# Tuning an antibody against a DUF2188 protein

The target is a DUF2188 domain-containing protein from the FCB group.

Target sequence: MAKTKVHVIPSGDKWAVKKEGNIKASAVTDTQADAIKIAIPIAKQEKSSVVIHRPDGSIRDTDSYGDESKVKDTKH

Starting antibody Fv, numbered sequentially along each chain: VH: QVQLVQSGAEVKKPGASVKVSCKAFGYADIEDAVHWVRQAPGQGLEWVGWIILIFDIANYAQKFQGRVTMTRDTSISTAYMELSRLRSDDTAVYYCARFSAYSAKGGGFAYWGQGTMVTVSS VL: DIQMTQSPSSVSASVGDRVTIACRASQSVGNGLNWYQQRPGKAPQLLIYAGSNLASGVPSRFSGSGSGTDFTLTINSLQPEDFATYYCQQTFGVHVTFGGGTKLEIK

Here is the predicted structure of the unmutated complex.
Amino acid sequence: MAKTKVHVIPSGDKWAVKKEGNIKASAVTDTQADAIKIAIPIAKQEKSSVVIHRPDGSIRDTDSYGDESKVKDTKH
Amino acid sequence: QVQLVQSGAEVKKPGASVKVSCKAFGYADIEDAVHWVRQAPGQGLEWVGWIILIFDIANYAQKFQGRVTMTRDTSISTAYMELSRLRSDDTAVYYCARFSAYSAKGGGFAYWGQGTMVTVSS
Amino acid sequence: DIQMTQSPSSVSASVGDRVTIACRASQSVGNGLNWYQQRPGKAPQLLIYAGSNLASGVPSRFSGSGSGTDFTLTINSLQPEDFATYYCQQTFGVHVTFGGGTKLEIK
């Protein structure tokens, strides 16, 4: 089954943390950085990715939190 | 490699609505945005808004708030733009556009539809 | 919204000339500035993205420079096929905006 990704997307002048398939945002923050901070633990719990969007809607980055080898290799 | 194909030209009366479609062929990343841009005859480019296809989440230019709705059908790789309460100054070519999927630096609109002429006349 | 002021609005030049088109943003857009060429009757075509990066298939006579608020598109050695209208675009802000365009006419 496909894992549920967590997106950080523009929402007016703010940023929304939104899980794929959910109607409501998990959080809304003033900055992208704060949204990313909230998104990471959700993606870790889901063993999925954080997809970070630019203000123009394009994808800036996709960071995986379900790849145990990738997480271990990068050493936080 | 993406090709965007738009629905055909439309003629509408003032007060009506129009819905333009934009179908993607080739790579179709539903996590990315589709943008809509219009151009009135003899005029410059005007951004209307964007929609992120996977969420049906859109962001509209202030000028179009309350009159534009962007939707999608991801099962057929198609984005839609609906403009309501049409006026004669909505006469324009409407384009859909997408970013290149391969640009790590971000980007501009690498892919454009052929345009849809919408004419609003009495 | 971020206003994009493009100058000149039109220019007439000869084949072989160097042409410079300016674009000014009302506030910093970092490197979030793109350039497009639009030939009559056609959709716009991306020339330059992220300030200075040449899009695929674009001839090397095109270059982009600048950052922040002041950006320049330069065409070195103008060719007949460069007869078109050129637009700058910022994608830094929450709302995308375009410059007013520069019509390039070949004398």
């Amino acid at each position: 089954m496909a894992k549920t990704k967590v997106h950080v997307i523009p929402s007016g002048d703010k940023w929304a943390v939104k899980k794929e398939g959910n109607i409501k945002a998990s959080a809304v923050t003033d900055t992208q950085a704060d949204a990313i901070k909230i998104a990471i633990p959700i993606a870790k719990q889901e063993k999925s990715s954080v997809v970070i969007h630019r203000p123009d809607g394009s994808i800036r980055d996709t960071d995986s939190y379900g790849d145990e080898s990738k997480v271990k290799d990068t050493k936080h | 490699q993406v090709q965007l194909v738009q629905s055909g030209a439309e003629v509408k009366k003032p007060g009506a609505s129009v819905k333009v479609s934009c179908k993607a062929f080739g790579y179709a990343d539903i996590e990315d945005a589709v943008h809509w841009v219009r151009q009135a005859p003899g005029q410059g480019l005007e951004w209307v808004g964007w929609i992120i296809l996977i969420f049906d989440i859109a962001n509209y230019a202030q000028k179009f708030q309350g009159r534009v709705t962007m939707t999608r059908d991801t099962s057929i790789s198609t984005a839609y733009m609906e403009l309501s309460r049409l006026r004669s100054d909505d006469t324009a070519v409407y384009y859909c556009a997408r970013f290149s999927a391969y640009s790590a630096k971000g980007g501009g609109f690498a892919y454009w539809g052929q345009g849809t002429m919408v004419t609003v006349s009495s | 919204d971020i206003q994009m002021t493009q100058s000149p609005s039109s220019v007439s030049a000869s084949v072989g000339d160097r042409v410079t088109i300016a674009c000014r943003a009302s506030q910093s857009v970092g490197n979030g500035l793109n350039w497009y060429q639009q030939r009559p009757g056609k959709a716009p075509q991306l020339l330059i993205y992220a300030g200075s990066n040449l899009a695929s298939g674009v001839p090397s006579r095109f270059s982009g420079s600048g950052s922040g608020t002041d950006f320049t598109l330069t065409i070195n050695s103008l060719q007949p096929e460069d007869f078109a209208t050129y637009y700058c675009q910022q994608t830094f802000g929450v709302h995308v905006t375009f410059g007013g365009g520069t019509k390039l006419e070949i004398k």

Every structure and change in binding here is a prediction, not a measurement.

## 1. What happens with heavy-chain glutamate in place of Asp29, aspartate in place of Glu31 and tyrosine in place of Phe99?

This mutant is predicted to weaken binding, so the starting design remains the baseline. There, heavy-chain Glu31 forms a salt bridge with target Lys5, Phe99 rests against target Asp56 and Ser58, and Asp29 grazes target Ile59. A shorter aspartate might struggle to reach the lysine, but the mutant cannot be placed reliably, and no one mutation can be blamed.

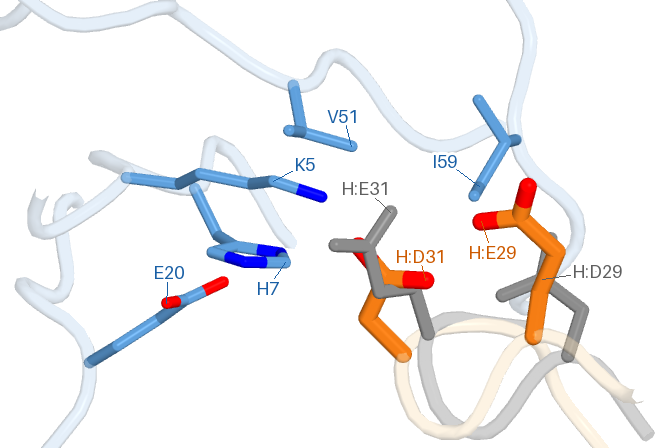
Heavy-chain aspartate in place of Glu31 and glutamate in place of Asp29 (old side chains gray, new orange), with target Lys5, His7, Glu20 and Ile59 (blue). Dashes in these pictures mark polar contacts in a single prediction; the description keeps to bonds found in a majority of the models.

## 2. What about heavy-chain threonine in place of Glu31 and leucine in place of Trp50?

The pair is predicted to weaken binding and is dropped. In the baseline, heavy-chain Trp50 lies against target Pro10, Asp56 and Gly57 and hydrogen-bonds to the backbone of target Pro55. Leucine's side chain cannot make that bond, and threonine cannot form Glu31's salt bridge. Either loss could matter, though the mutant's pose is uncertain.

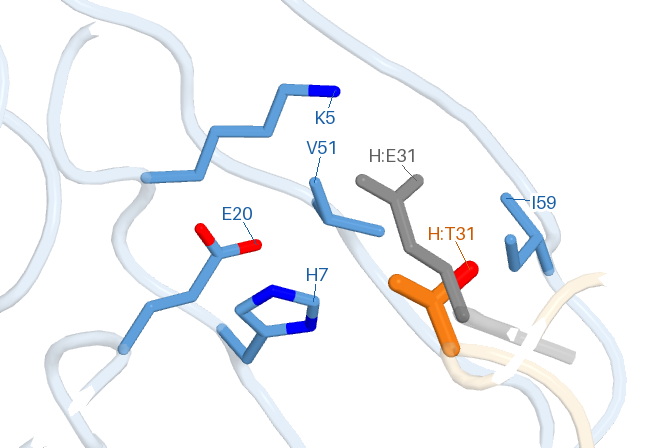
Threonine in place of heavy-chain Glu31, with target Lys5, His7 and Glu20.

## 3. What does tyrosine do in place of light-chain Phe92?

Predicted binding is about the same, and the baseline stands. Both rings only brush target Pro55, so the added hydroxyl probably has little to engage. Elsewhere, heavy-chain Ile52 loses its contact with target Ile9, at no evident cost.

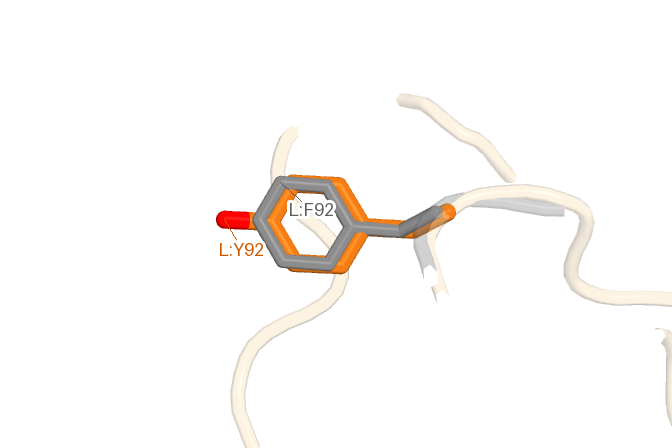
Tyrosine in place of light-chain Phe92, with no target residue close enough to draw.

## 4. How does tyrosine fare in place of heavy-chain Phe55?

It is predicted to weaken binding, so phenylalanine stays. The original ring sits against target His7, Lys18, Lys19 and Glu20, and even charged residues like these have carbon stretches that suit a nonpolar partner. A hydroxyl may be hard to accommodate there, although no dependable pose shows how.

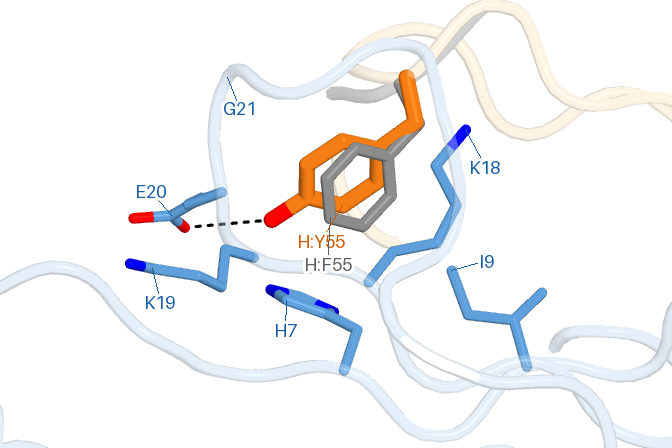
Tyrosine in place of heavy-chain Phe55, with target His7, Ile9, Lys18, Lys19 and Glu20.

## 5. What comes of alanine in place of heavy-chain Gly107?

The mutation is predicted to strengthen binding and enters the baseline. Glycine grazes target Asp56, whereas alanine grazes target Ser58, and such faint contacts do not explain the gain. One possibility is that alanine, which allows fewer backbone shapes, steadies the CDR-H3 loop.

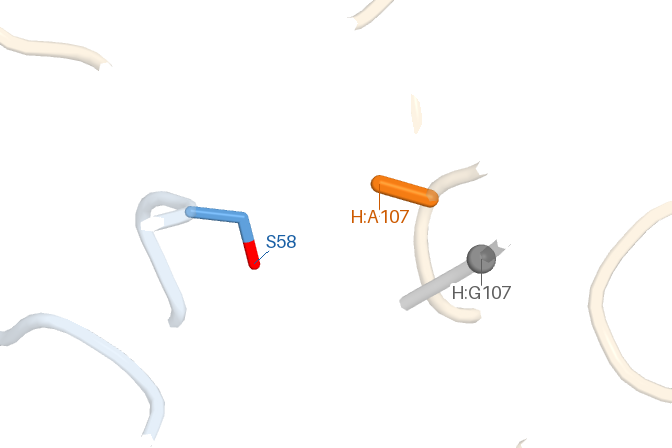
Alanine in place of heavy-chain Gly107, with target Ser58.

## 6. What about heavy-chain phenylalanine in place of both Tyr27 and Tyr102, with glycine in place of Ser103?

Together they are predicted to weaken binding, and none is kept. Neither tyrosine touches the target consistently in the baseline, and Ser103 only skims target Arg54. With the mutant's placement uncertain, contacts offer no explanation. Glycine might loosen CDR-H3, or the lost hydroxyls might have supported the antibody's own structure.

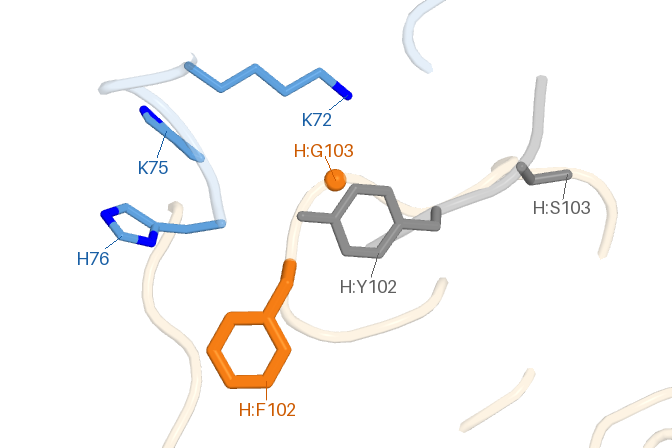
Heavy-chain glycine in place of Ser103 and phenylalanine in place of Tyr102, overlaid on the baseline pose, with target Lys72, Lys75 and His76.

## 7. What does tryptophan do in place of heavy-chain Phe55?

Tryptophan is predicted to weaken binding, leaving the baseline as it is. Phe55 now contacts target Ile9 as well as His7, Lys18, Lys19 and Glu20. The mutant has no trustworthy pose, but this result and the tyrosine one suggest a site with little room for a larger or more polar ring.

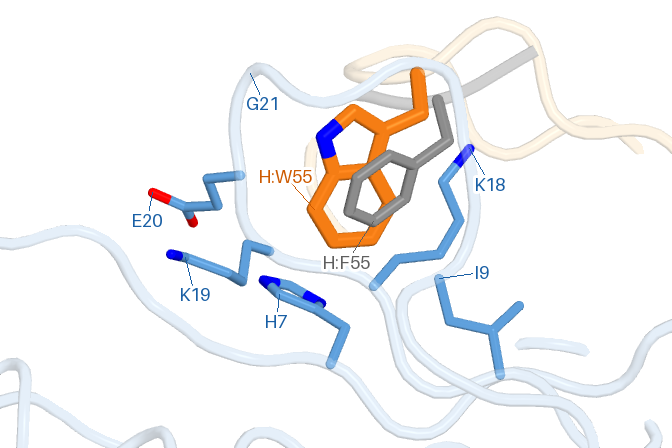
Tryptophan in place of heavy-chain Phe55, with target His7, Ile9, Lys18, Lys19 and Glu20.

## 8. What happens with heavy-chain histidine in place of Trp50 and lysine in place of Phe55?

This combination is predicted to weaken binding sharply and is discarded. Histidine offers less surface than tryptophan to cover target Pro10, Asp56 and Gly57. Lysine replaces a nonpolar ring with a positive charge near target Lys18 and Lys19. Both are plausible costs, but their effects cannot be separated, and the new contacts are unresolved.

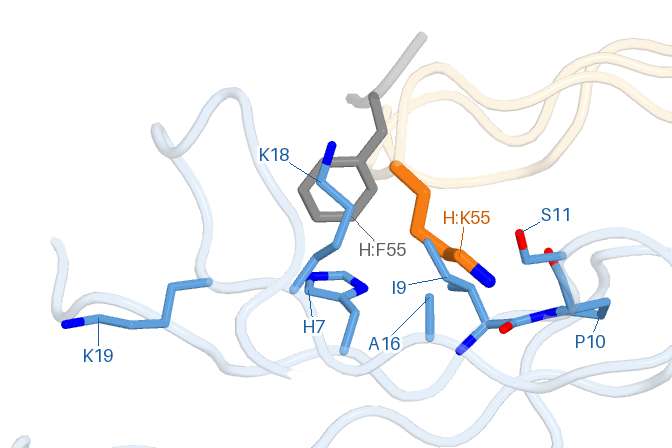
Lysine in place of heavy-chain Phe55, overlaid on the baseline pose, with target His7, Ile9, Lys18 and Lys19.

## 9. How does valine fare in place of heavy-chain Ala107?

Valine is predicted to strengthen binding and is carried forward. It keeps alanine's light touch on target Ser58 and also brushes target Arg54. New contacts appear elsewhere too: heavy-chain Tyr102 meets target Ile59, and light-chain Val94 meets target Pro10. The branched side chain may work indirectly, helping the loops settle against the target.

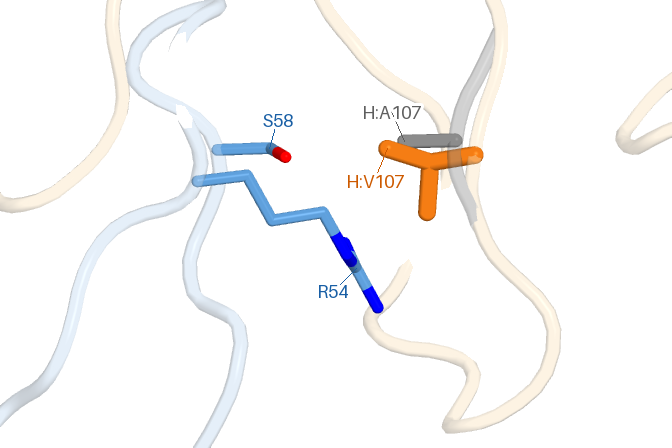
Valine in place of heavy-chain Ala107, with target Arg54 and Ser58.

## 10. What comes of leucine in place of heavy-chain Ile54 and valine in place of light-chain Gly93?

Binding is predicted to strengthen, and both join the baseline. Leucine leans on target Glu20 just as isoleucine does. Glycine skims target Pro55 and Asp56, while valine skims only Pro55. These small differences neither explain the gain nor show which mutation supplies it.

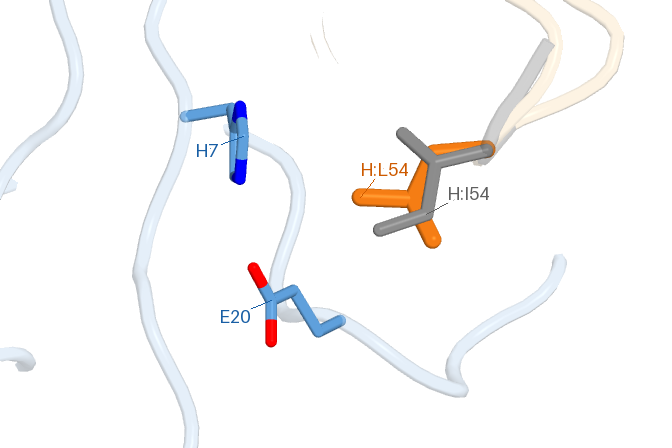
Leucine in place of heavy-chain Ile54, with target His7 and Glu20.

## 11. What about isoleucine in place of light-chain Asn53?

Predicted binding hardly moves, so asparagine stays. Neither residue makes lasting contact with the target from this CDR-L2 position, which probably leaves the extra hydrophobic surface without a partner.

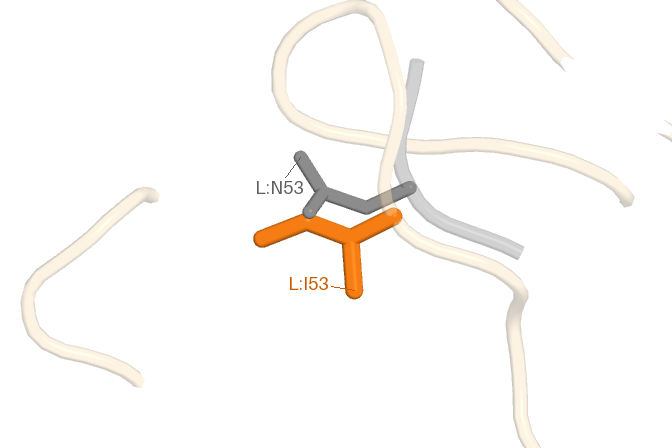
Isoleucine in place of light-chain Asn53, with no target residue close enough to draw.

## 12. What does arginine do in place of heavy-chain Ala104?

It leaves predicted binding essentially unchanged and is not adopted. Both residues hydrogen-bond to target Arg54 through their own backbone. That bond needs no particular side chain, which may be why such a large change in size and charge is tolerated.

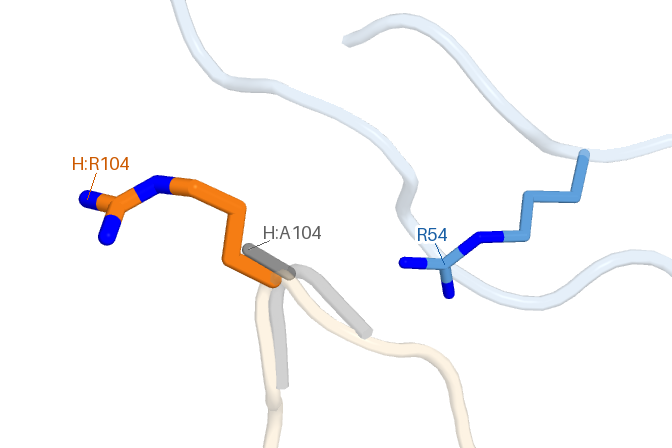
Arginine in place of heavy-chain Ala104, with target Arg54.

## 13. What happens with asparagine in place of heavy-chain Phe99 and tryptophan in place of light-chain Val93?

The two are predicted to weaken binding greatly, and the baseline holds. Phe99 presses against target Asp56 and Ser58, whereas asparagine reaches only Ser58. Tryptophan, like valine, merely grazes target Pro55. A small polar side chain may be a poor substitute for a hydrophobic one at heavy-chain position 99, though tryptophan's bulk could also be responsible.

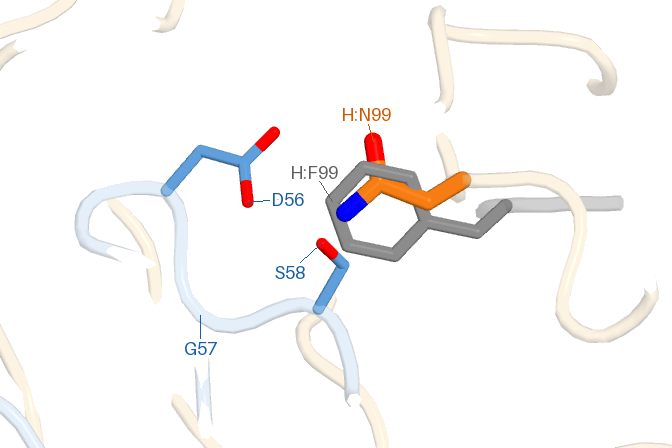
Asparagine in place of heavy-chain Phe99, with target Asp56, Gly57 and Ser58.

## 14. What about heavy-chain glutamine in place of Asp32, proline in place of Leu53 and leucine in place of Phe99?

This mutant is predicted to strengthen binding and becomes the baseline. Asp32 only brushes target Gly57, Ser58 and Ile59, but the longer, neutral glutamine nestles against the last two and hydrogen-bonds to the Ile59 backbone. Nearby, heavy-chain Glu31 gains contact with target Ile59, and heavy-chain Ala33 forms a backbone-to-backbone hydrogen bond with target Gly57.

Heavy-chain position 53 has no steady contact before or after. Leu99 keeps target Ser58 and gives up Asp56, just as asparagine does, so that loss alone is unlikely to explain the previous result. The closer fit of CDR-H1 is an appealing reason for the gain, but no mutant isolates it.

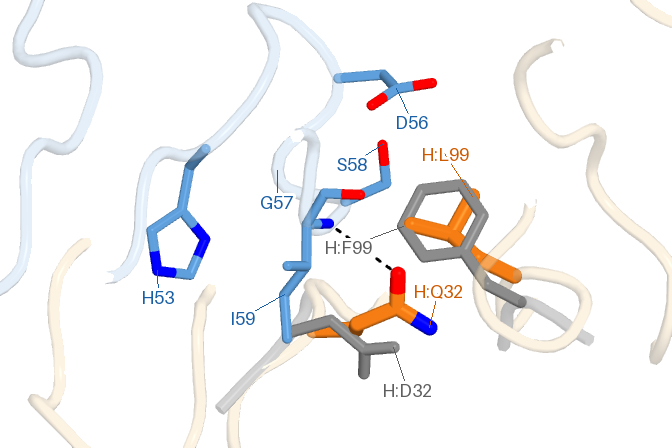
Heavy-chain glutamine in place of Asp32 and leucine in place of Phe99, with target His53, Asp56, Gly57, Ser58 and Ile59.

## 15. What comes of heavy-chain alanine in place of Glu31 and threonine in place of Ile57, with proline in place of light-chain Val94?

Binding is predicted to weaken substantially, and all three are left behind. Alanine loses the salt bridge to target Lys5 and keeps only glancing contacts. Threonine still meets target Ile9 but trades packing against target Lys18 for a hydrogen bond. Proline retains target Pro55 but loses Pro10, and heavy-chain Ile52 loses target His53. The salt bridge is a likely contributor, though any of these changes could matter.

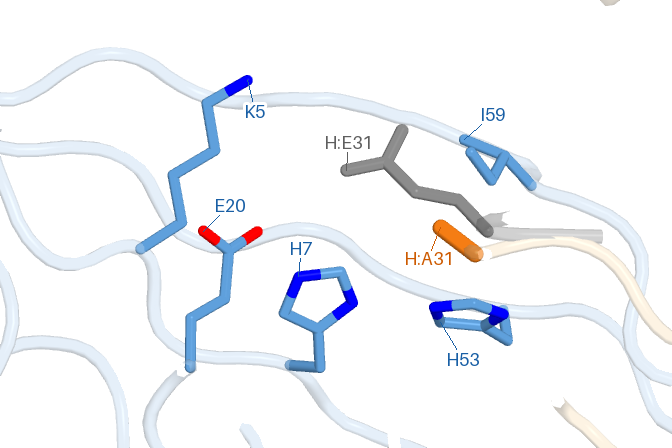
Alanine in place of heavy-chain Glu31, with target Lys5, His7, Glu20, His53 and Ile59.

## What does this target want from a binder?

The best design is mutant 14, predicted to bind far more strongly than the starting antibody. Its mutations give heavy-chain Gln32, Pro53, Leu54, Leu99 and Val107, plus light-chain Val93.

Final sequence: VH: QVQLVQSGAEVKKPGASVKVSCKAFGYADIEQAVHWVRQAPGQGLEWVGWIIPLFDIANYAQKFQGRVTMTRDTSISTAYMELSRLRSDDTAVYYCARLSAYSAKGVGFAYWGQGTMVTVSS VL: DIQMTQSPSSVSASVGDRVTIACRASQSVGNGLNWYQQRPGKAPQLLIYAGSNLASGVPSRFSGSGSGTDFTLTINSLQPEDFATYYCQQTFVVHVTFGGGTKLEIK

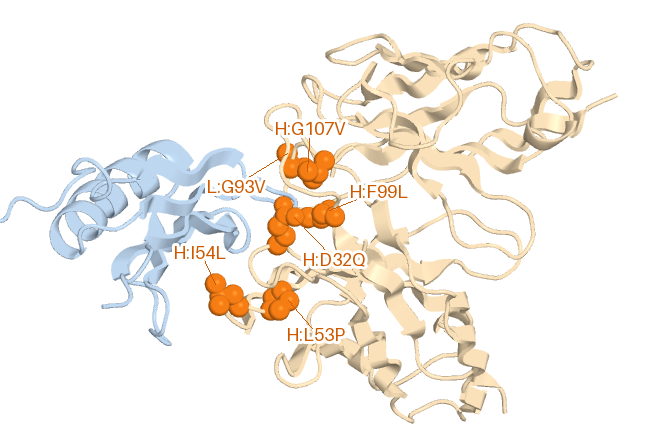
The final complex, with the target pale blue, the antibody pale orange and side chains that differ from the start as orange spheres.

The predictions favor a binder that grips the target loop from Arg54 to Ile59, largely by its backbone. Heavy-chain Gln32, Ala33, His35 and Trp50 each combine packing with a hydrogen bond to that backbone, while light-chain Thr91 and Val94 add packing. Beside target Ser58, hydrophobic side chains appear to suit heavy-chain positions 99 and 107. The evidence is clearest at 107, where single mutations favor valine over alanine and alanine over glycine.

On the target's strands, around His7, Ile9 and Lys18, the predictions favor nonpolar cover from heavy-chain Ile52, Phe55 and Ile57, with heavy-chain Glu31 alongside to pair with target Lys5.

They argue against tyrosine or tryptophan in place of heavy-chain Phe55. Replacing heavy-chain Glu31 or Trp50, or adding polarity at position 99, also looks risky, although those mutations only ever appear in combinations.